Q: The target is protein-N(pi)-phosphohistidine--D-fructose phosphotransferase from Vibrionaceae: MRIVAITACPTGIAHTYMAADKLTETAKKLGITIKVETQGAMGIENRLTEQDVERADIVILAADINVEQSDRFNKHRCLEVSIQDALQHPRRIFSQCQQLLLTHQ

The starting nanobody, numbered sequentially, is: QVQLVESGGGLVQPGGSLRLSCVDSRSPFELETGNWYRQAPGKERELVAALSRDGTTKYADSVKGRFTISRDNAKNTVYLQMRDLKPEDTAVYYCNLILEPFRIRLPWGQGTQVTVSS

Here is the predicted structure of the unmutated complex.
Amino acid sequence: MRIVAITACPTGIAHTYMAADKLTETAKKLGITIKVETQGAMGIENRLTEQDVERADIVILAADINVEQSDRFNKHRCLEVSIQDALQHPRRIFSQCQQLLLTHQ
Amino acid sequence: QVQLVESGGGLVQPGGSLRLSCVDSRSPFELETGNWYRQAPGKERELVAALSRDGTTKYADSVKGRFTISRDNAKNTVYLQMRDLKPEDTAVYYCNLILEPFRIRLPWGQGTQVTVSS
Repeated sequence: MRIVAITACPTGIAHTYMAADKLTETAKKLGITIKVETQGAMGIENRLTEQDVERADIVILAADINVEQSDRFNKHRCLEVSIQDALQHPRRIFSQCQQLLLTHQ
Repeated sequence: QVQLVESGGGLVQPGGSLRLSCVDSRSPFELETGNWYRQAPGKERELVAALSRDGTTKYADSVKGRFTISRDNAKNTVYLQMRDLKPEDTAVYYCNLILEPFRIRLPWGQGTQVTVSS
């Protein structure tokens, strides 16, 4: 399972980067391939390429604000979660991703 | 791939009416939010109408009083009733659905063309 994610929050500071780290760490423990782009105060970092998005099974939008360049994801199912959920319940988010893949086969 | 199917577009004279439909028959999930967007040539996609789970609606100022968004939960279908159509309403109309329980934003469909011309 390949996942791409975006984190973004209104302040664009600690929570954006902490959520990205939490998703990355949790995916690693679960054996899930993930790349996380952050849209914080310093702009877009670890930007998802066209190839990253095309190869992804699911997009996670862990964003409390509108995501920049969201048209990249027009042809993908996007799981929308809050920054709080990404910080506190990252394993539940990945469990939801697994359920979505099984439901839409 | 799972894809939304928009329908109901066509060629209509100014002052006419159309009813657009948007359905995802493959999903057992309930509708959290249904949206209709439109995109005219050379313009950005803009929100036209939104319907929330609690029944709250929102409309672009340019369509208030002329367009009505509604849903049929039994058919997993969202409608856009358009009345008193004007040439400036000419666009491709897209629906976008967010479903429960996981807040799944479904992929965009190909849209349905609405053309208002004499």

A: Every structure and binding outcome here comes from computation rather than measurement.

Q: Should the nanobody edits Leu31→Ile in CDR1 and Glu100→Gly in CDR3 be avoided?

A: No, they boost predicted binding, and this becomes the incumbent, the best design so far. Neither position holds a steady target contact before or after, so contacts don't explain the gain.

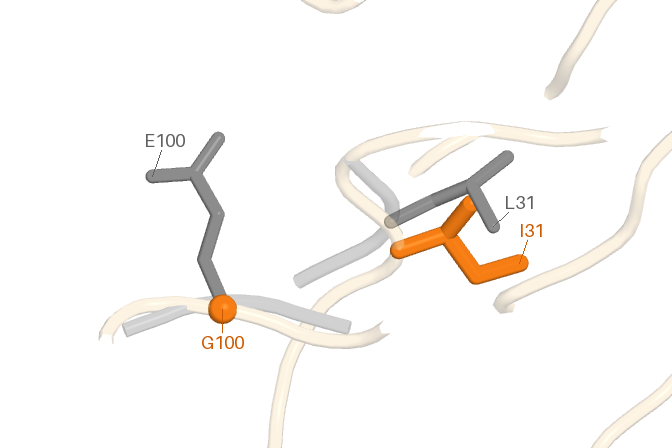
Leu31→Ile and Glu100→Gly, with old side chains gray and new ones orange; target residues, blue in close-ups, are too distant to appear. In every panel, a dashed line is a polar contact in that particular model; the text follows the consensus of the predictions, so the two can differ.

Q: Is Phe29→Tyr with Glu30→Asp, both in CDR1, a neutral step?

A: Yes, about neutral for predicted binding, so the incumbent stays. The ring at 29 keeps target Leu100 and trades Thr103 for His104, while binder Ile104 loses target Arg77. Position 30 has no steady partner either way.

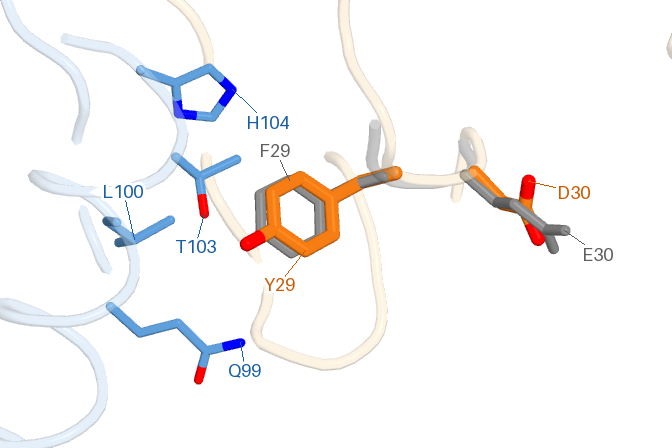
Phe29→Tyr and Glu30→Asp beside target Gln99, Leu100, Thr103 and His104.

Q: Do Pro28→Ala in CDR1, plus Arg105→Pro and Leu106→Phe in CDR3, make the binder stickier?

A: No, it is predicted to be far less sticky, with no reliable placement, and is dropped. Pro28 only grazes target Thr103, and Leu106 rests on target Arg77. Arg105 forms a salt bridge with target Glu80 and pairs backbones with Cys78. Proline lacks both the charge and a backbone NH, making it a plausible culprit, though it isn't tested alone.

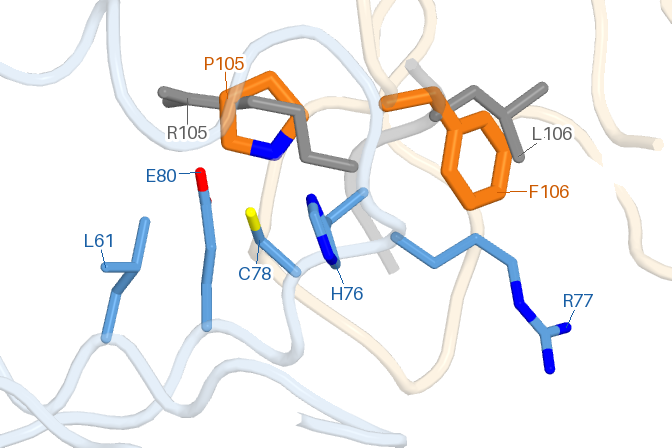
Arg105→Pro and Leu106→Phe laid onto the earlier pose, near target Arg77, Cys78 and Glu80.

Q: Would Pro28→Ile, Phe29→Tyr and, in CDR3, Ile104→Leu give a stronger or weaker candidate?

A: Stronger, the predictions suggest, and all three carry forward. Tyr29 keeps target Leu100 and now hydrogen-bonds to Thr103. Leu104, like the isoleucine, lies against target Arg77 and Leu100, while Ile28 has no steady contact. The new hydrogen bond may help, but credit can't be assigned.

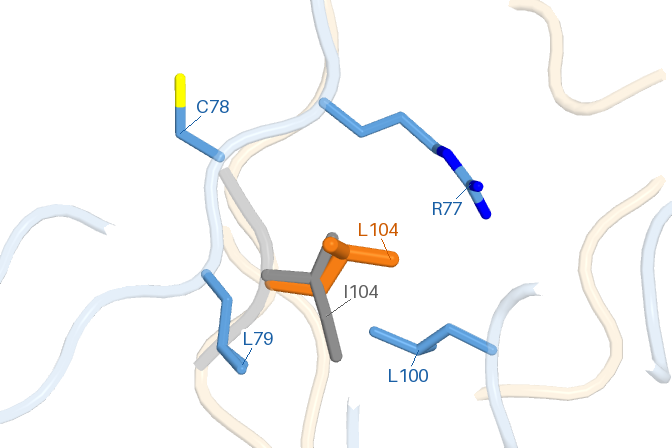
Ile104→Leu beside target Arg77, Cys78, Leu79 and Leu100.

Q: Should Phe102→Gly with Leu104→Gly, both in CDR3, be avoided?

A: Yes, predicted binding drops sharply, leaving no credible pose. Phe102 covers Gln96, Gln99 and Leu100 on a target helix, and Leu104 touches target Arg77 and Leu100. Glycines presumably remove that packing and loosen the loop.

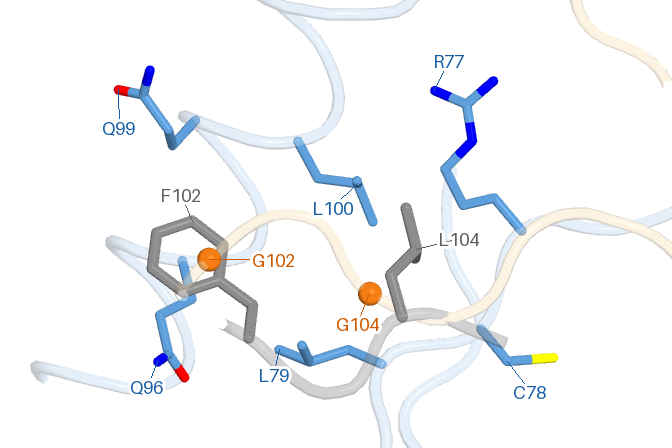
Phe102→Gly and Leu104→Gly near target Arg77, Gln96, Gln99 and Leu100.

Q: Are the CDR3 edits Leu104→Tyr, Leu106→Asn and Pro107→Tyr neutral together?

A: No, they are predicted to be detrimental, and the pose changes. Tyr104 reaches target Arg77 through Glu80, Leu100 and His104, and Asn106 hydrogen-bonds to target Gln96. But Tyr107 loses proline's seat on target Lys75, His76 and Arg77. New contacts in a shifted pose need not make a better design.

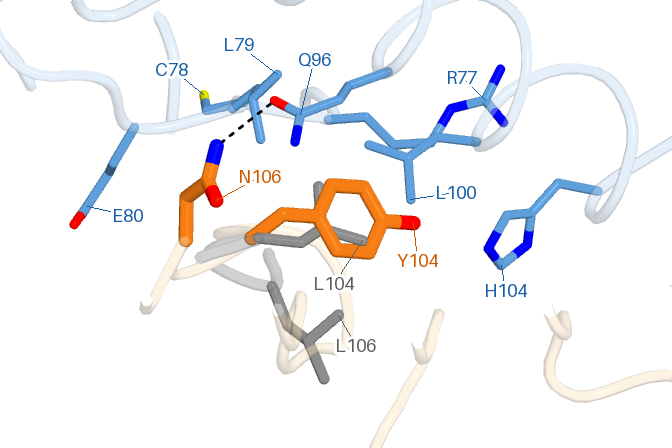
Leu104→Tyr and Leu106→Asn near target Arg77 through Glu80, Gln96, Leu100 and His104.

Q: Do Arg103→His, Arg105→Ile and Pro107→Lys in CDR3 make it stickier?

A: No, far less sticky as modelled, with no dependable pose. Both arginines form salt bridges with target Glu80, which their replacements are unlikely to match. Lysine also brings positive charge to where proline meets target Lys75 and Arg77. Any of these could contribute.

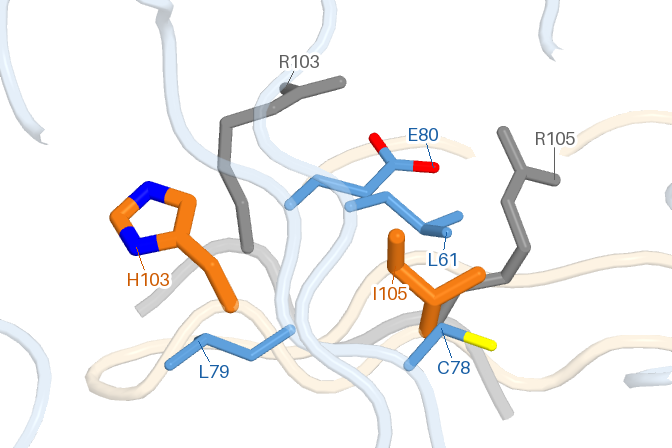
Arg103→His and Arg105→Ile laid onto the earlier pose, near target Cys78, Leu79 and Glu80.

Q: Would Glu32→Ser in CDR1 with Arg53→Ser in CDR2 be stronger or weaker?

A: Stronger by prediction, and both edits join the incumbent. Two charged side chains become small and polar, but neither site steadily touches the target in either form, so the cause is unclear.

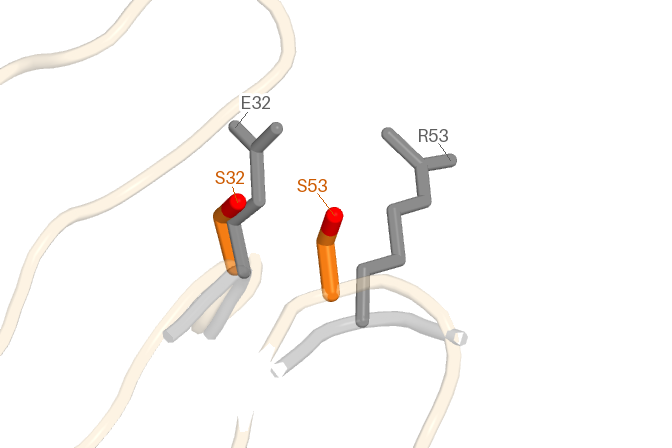
Glu32→Ser and Arg53→Ser, with no target residue near enough to draw.

Q: Should Arg26→Glu in CDR1 with Leu106→Glu be avoided?

A: Yes, computed binding drops, even though position 106 goes from brushing target His76 to a salt bridge with Arg77. Position 26 loses its faint touch on target Gln105, and binder Ser27 and Ile28 lose the hydrogen bonds they now make to that residue. Those losses may outweigh the new charge pair.

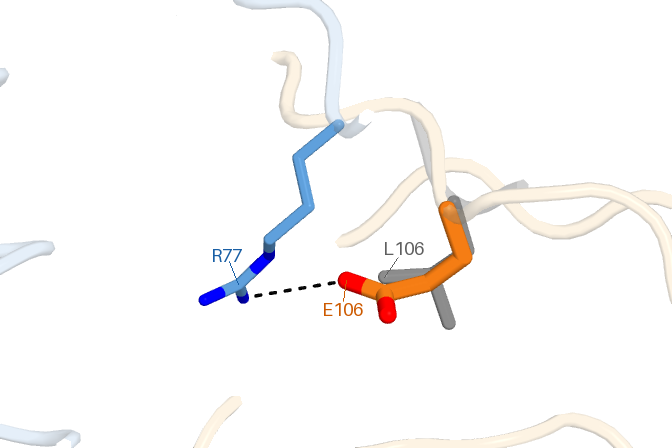
Leu106→Glu beside target Arg77.

Q: Is Ile98→Val with Leu106→Ile, both in CDR3, neutral?

A: No, it's detrimental in the predictions. As before, position 98 only skims target Glu80, and 106 skims target His76. Yet binder Ser27 and Ile28 again lose their hydrogen bonds to target Gln105, suggesting that even conservative edits can act at a distance.

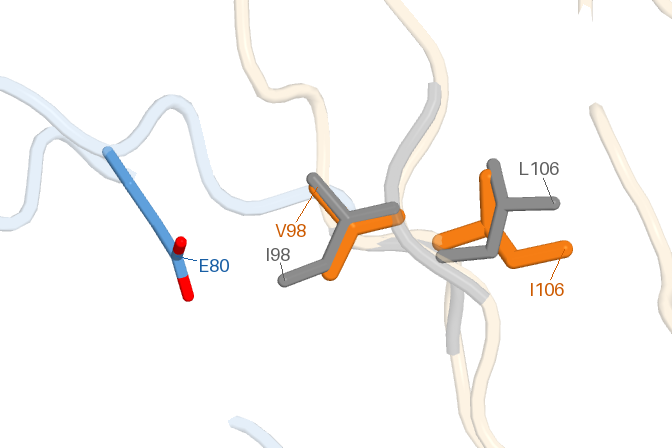
Ile98→Val and Leu106→Ile with target Glu80.

Q: Do Ser27→Thr in CDR1 and Leu104→Glu make the binder stickier?

A: No, it is expected to be far less sticky, and no convincing pose emerges. Threonine could in principle keep serine's hydrogen bond to target Gln105. The likelier trouble is a charge where leucine meets the target's nonpolar Leu100, even with Arg77 nearby.

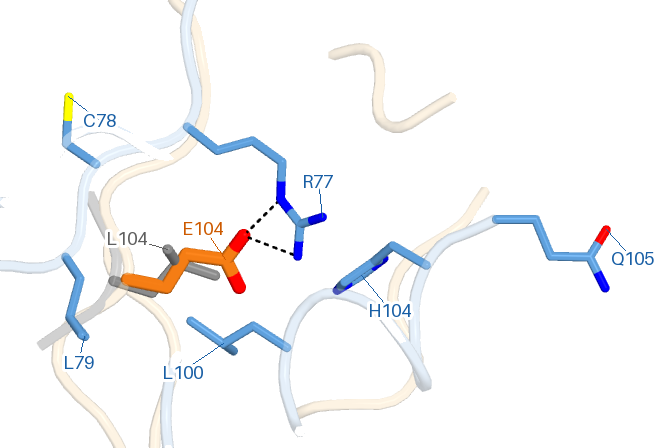
Leu104→Glu near target Arg77, Leu79, Leu100 and His104.

Q: Would the Arg26→Tyr, Arg105→His variant be a stronger or weaker candidate?

A: Weaker, as modelled. His105 keeps the backbone pairing with target Cys78 but offers Glu80 a hydrogen bond in place of the salt bridge. Binder positions 26 to 28 also let go of target Gln105, so either edit could be responsible.

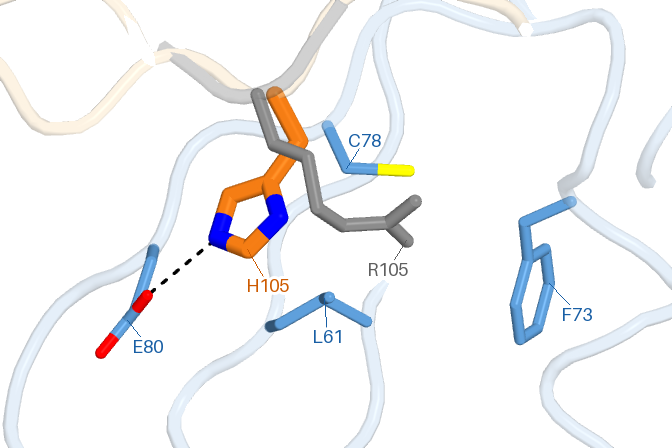
Arg105→His beside target Leu61, Phe73, Cys78 and Glu80.

Q: Should Glu30→Asp with Leu106→Val be avoided?

A: No, the pair boosts predicted binding and carries forward. Neither new residue has a steady target contact, but binder Arg26 gains a backbone hydrogen bond to target Gln105, which may help. Meanwhile Leu104 loses target Arg77, and Arg105 loses its packing and salt bridge with target Glu80, so that bridge appears dispensable.

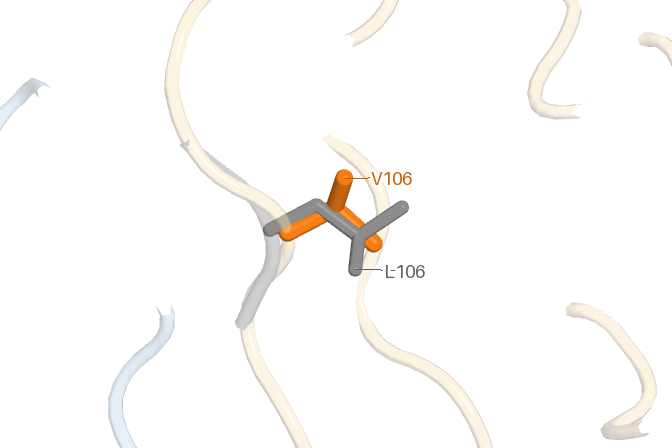
Leu106→Val, with no target residue within drawing range.

Q: Is Ile98→Met with Leu104→Glu a neutral step?

A: No, it's predicted to be highly detrimental, with no trustworthy placement. Ile98 hardly reaches target Glu80, whereas Leu104 sits against target Leu100. Both variants with Glu104 fare this way, hinting that the site resists a negative charge, though neither isolates the edit.

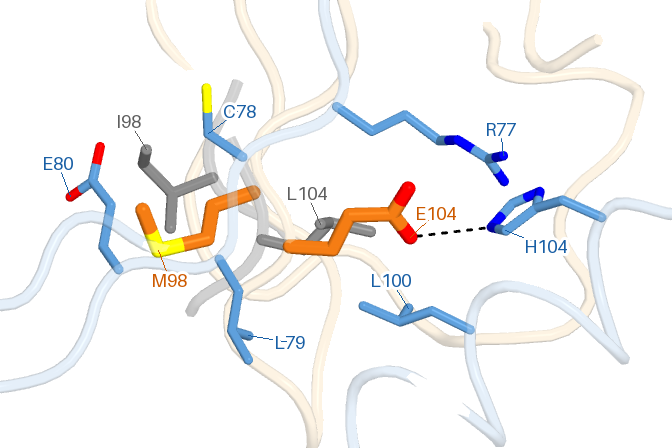
Leu104→Glu and Ile98→Met near target Arg77, Leu79, Glu80 and Leu100.

Q: Do Ser27→Gly and Ile98→Val make it stickier?

A: No, far less sticky in the predictions. Glycine loses serine's hydrogen bond to target Gln105, and binder Arg26 and Ile28 release that residue too. Val98 still just skims target Glu80. CDR3 regains contacts with target Gln99, Arg77 and Glu80, apparently without compensating. The missing hydroxyl may matter, but Val98 also accompanies lost Gln105 bonds in an earlier step.

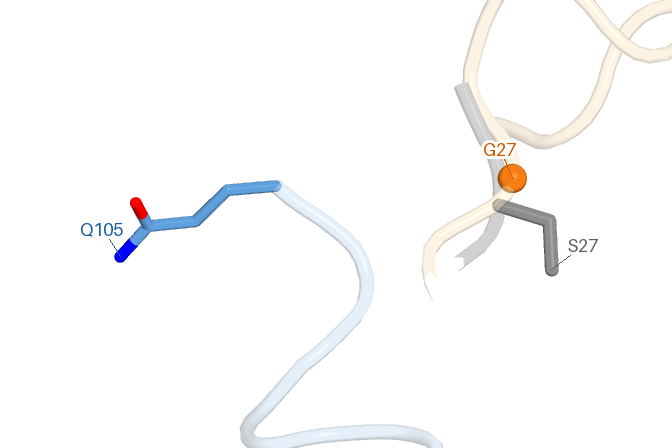
Ser27→Gly beside target Gln105.

Q: Would Phe102→His with Pro107→Ser be stronger or weaker?

A: Far weaker by prediction, without a reliable pose. Phe102 lies against target Leu79, Gln96 and Leu100, and Pro107 against target Lys75, His76 and Arg77. More polar replacements probably fit these surfaces poorly, and serine gives up proline's rigidity.

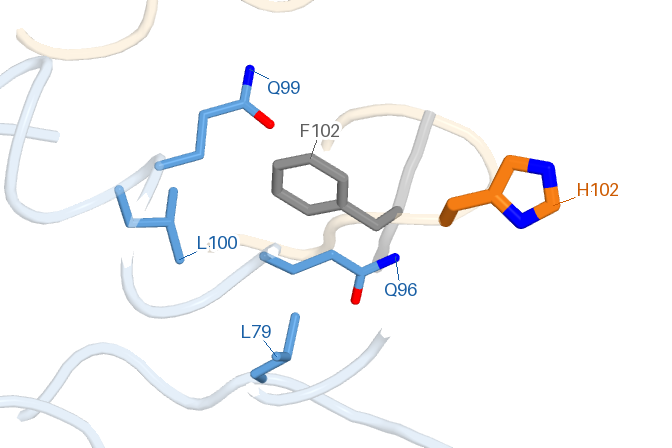
Phe102→His laid onto the earlier pose, near target Leu79, Gln96, Gln99 and Leu100.

Q: Should Ser27→His, Ile28→Leu and Leu104→Tyr together be avoided?

A: Yes, expected binding falls steeply, and the binder can't be placed with confidence. Ser27 and Ile28 hold target Gln105, while Leu104 meets target Leu100. Bulkier side chains at 27 and 104 may disturb both patches at once.

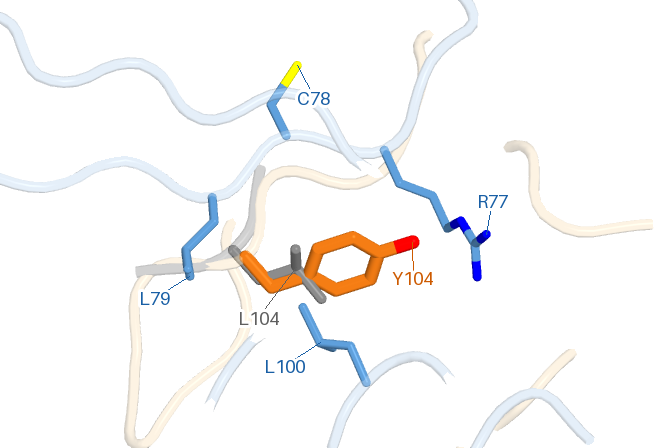
Leu104→Tyr near target Arg77, Cys78, Leu79 and Leu100.

Q: Which design comes out best overall?

A: The one carrying Pro28→Ile, Phe29→Tyr, Glu30→Asp, Leu31→Ile, Glu32→Ser, Arg53→Ser, Glu100→Gly, Ile104→Leu and Leu106→Val. It is predicted to be far better than the start, with moderate confidence in its interface: QVQLVESGGGLVQPGGSLRLSCVDSRSIYDISTGNWYRQAPGKERELVAALSSDGTTKYADSVKGRFTISRDNAKNTVYLQMRDLKPEDTAVYYCNLILGPFRLRVPWGQGTQVTVSS

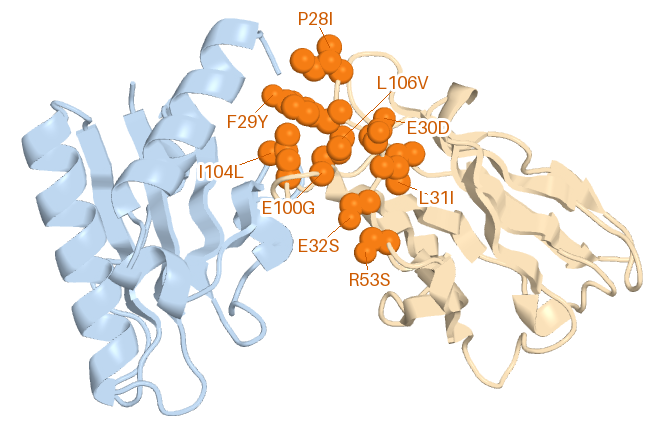
The final complex, target pale blue and binder pale orange, with side chains that differ from the start as orange spheres.

Q: What does this target want from a binder?

A: The predictions favor a CDR3 that pairs with the target's strand, backbone to backbone: Arg103 with target Glu80, adding a salt bridge, and Arg105 with target Cys78. They favor hydrophobic packing around target Leu100 from binder Phe102, Leu104 and an aromatic ring at 29. Binder Pro107 rests on target Lys75 through Arg77, and framework Trp108, never edited, holds target Asn74. In CDR1, Arg26, a small polar Ser27 and Ile28 hydrogen-bond to target Gln105, and every variant that loses those bonds fares worse.

They disfavor variants with glycine or histidine at binder position 102, glycine, glutamate or tyrosine at 104, valine at 98, or replacements for Arg105 or Pro107. Edits without direct contacts can still help. Since all edits come in groups, each single-position preference remains an inference.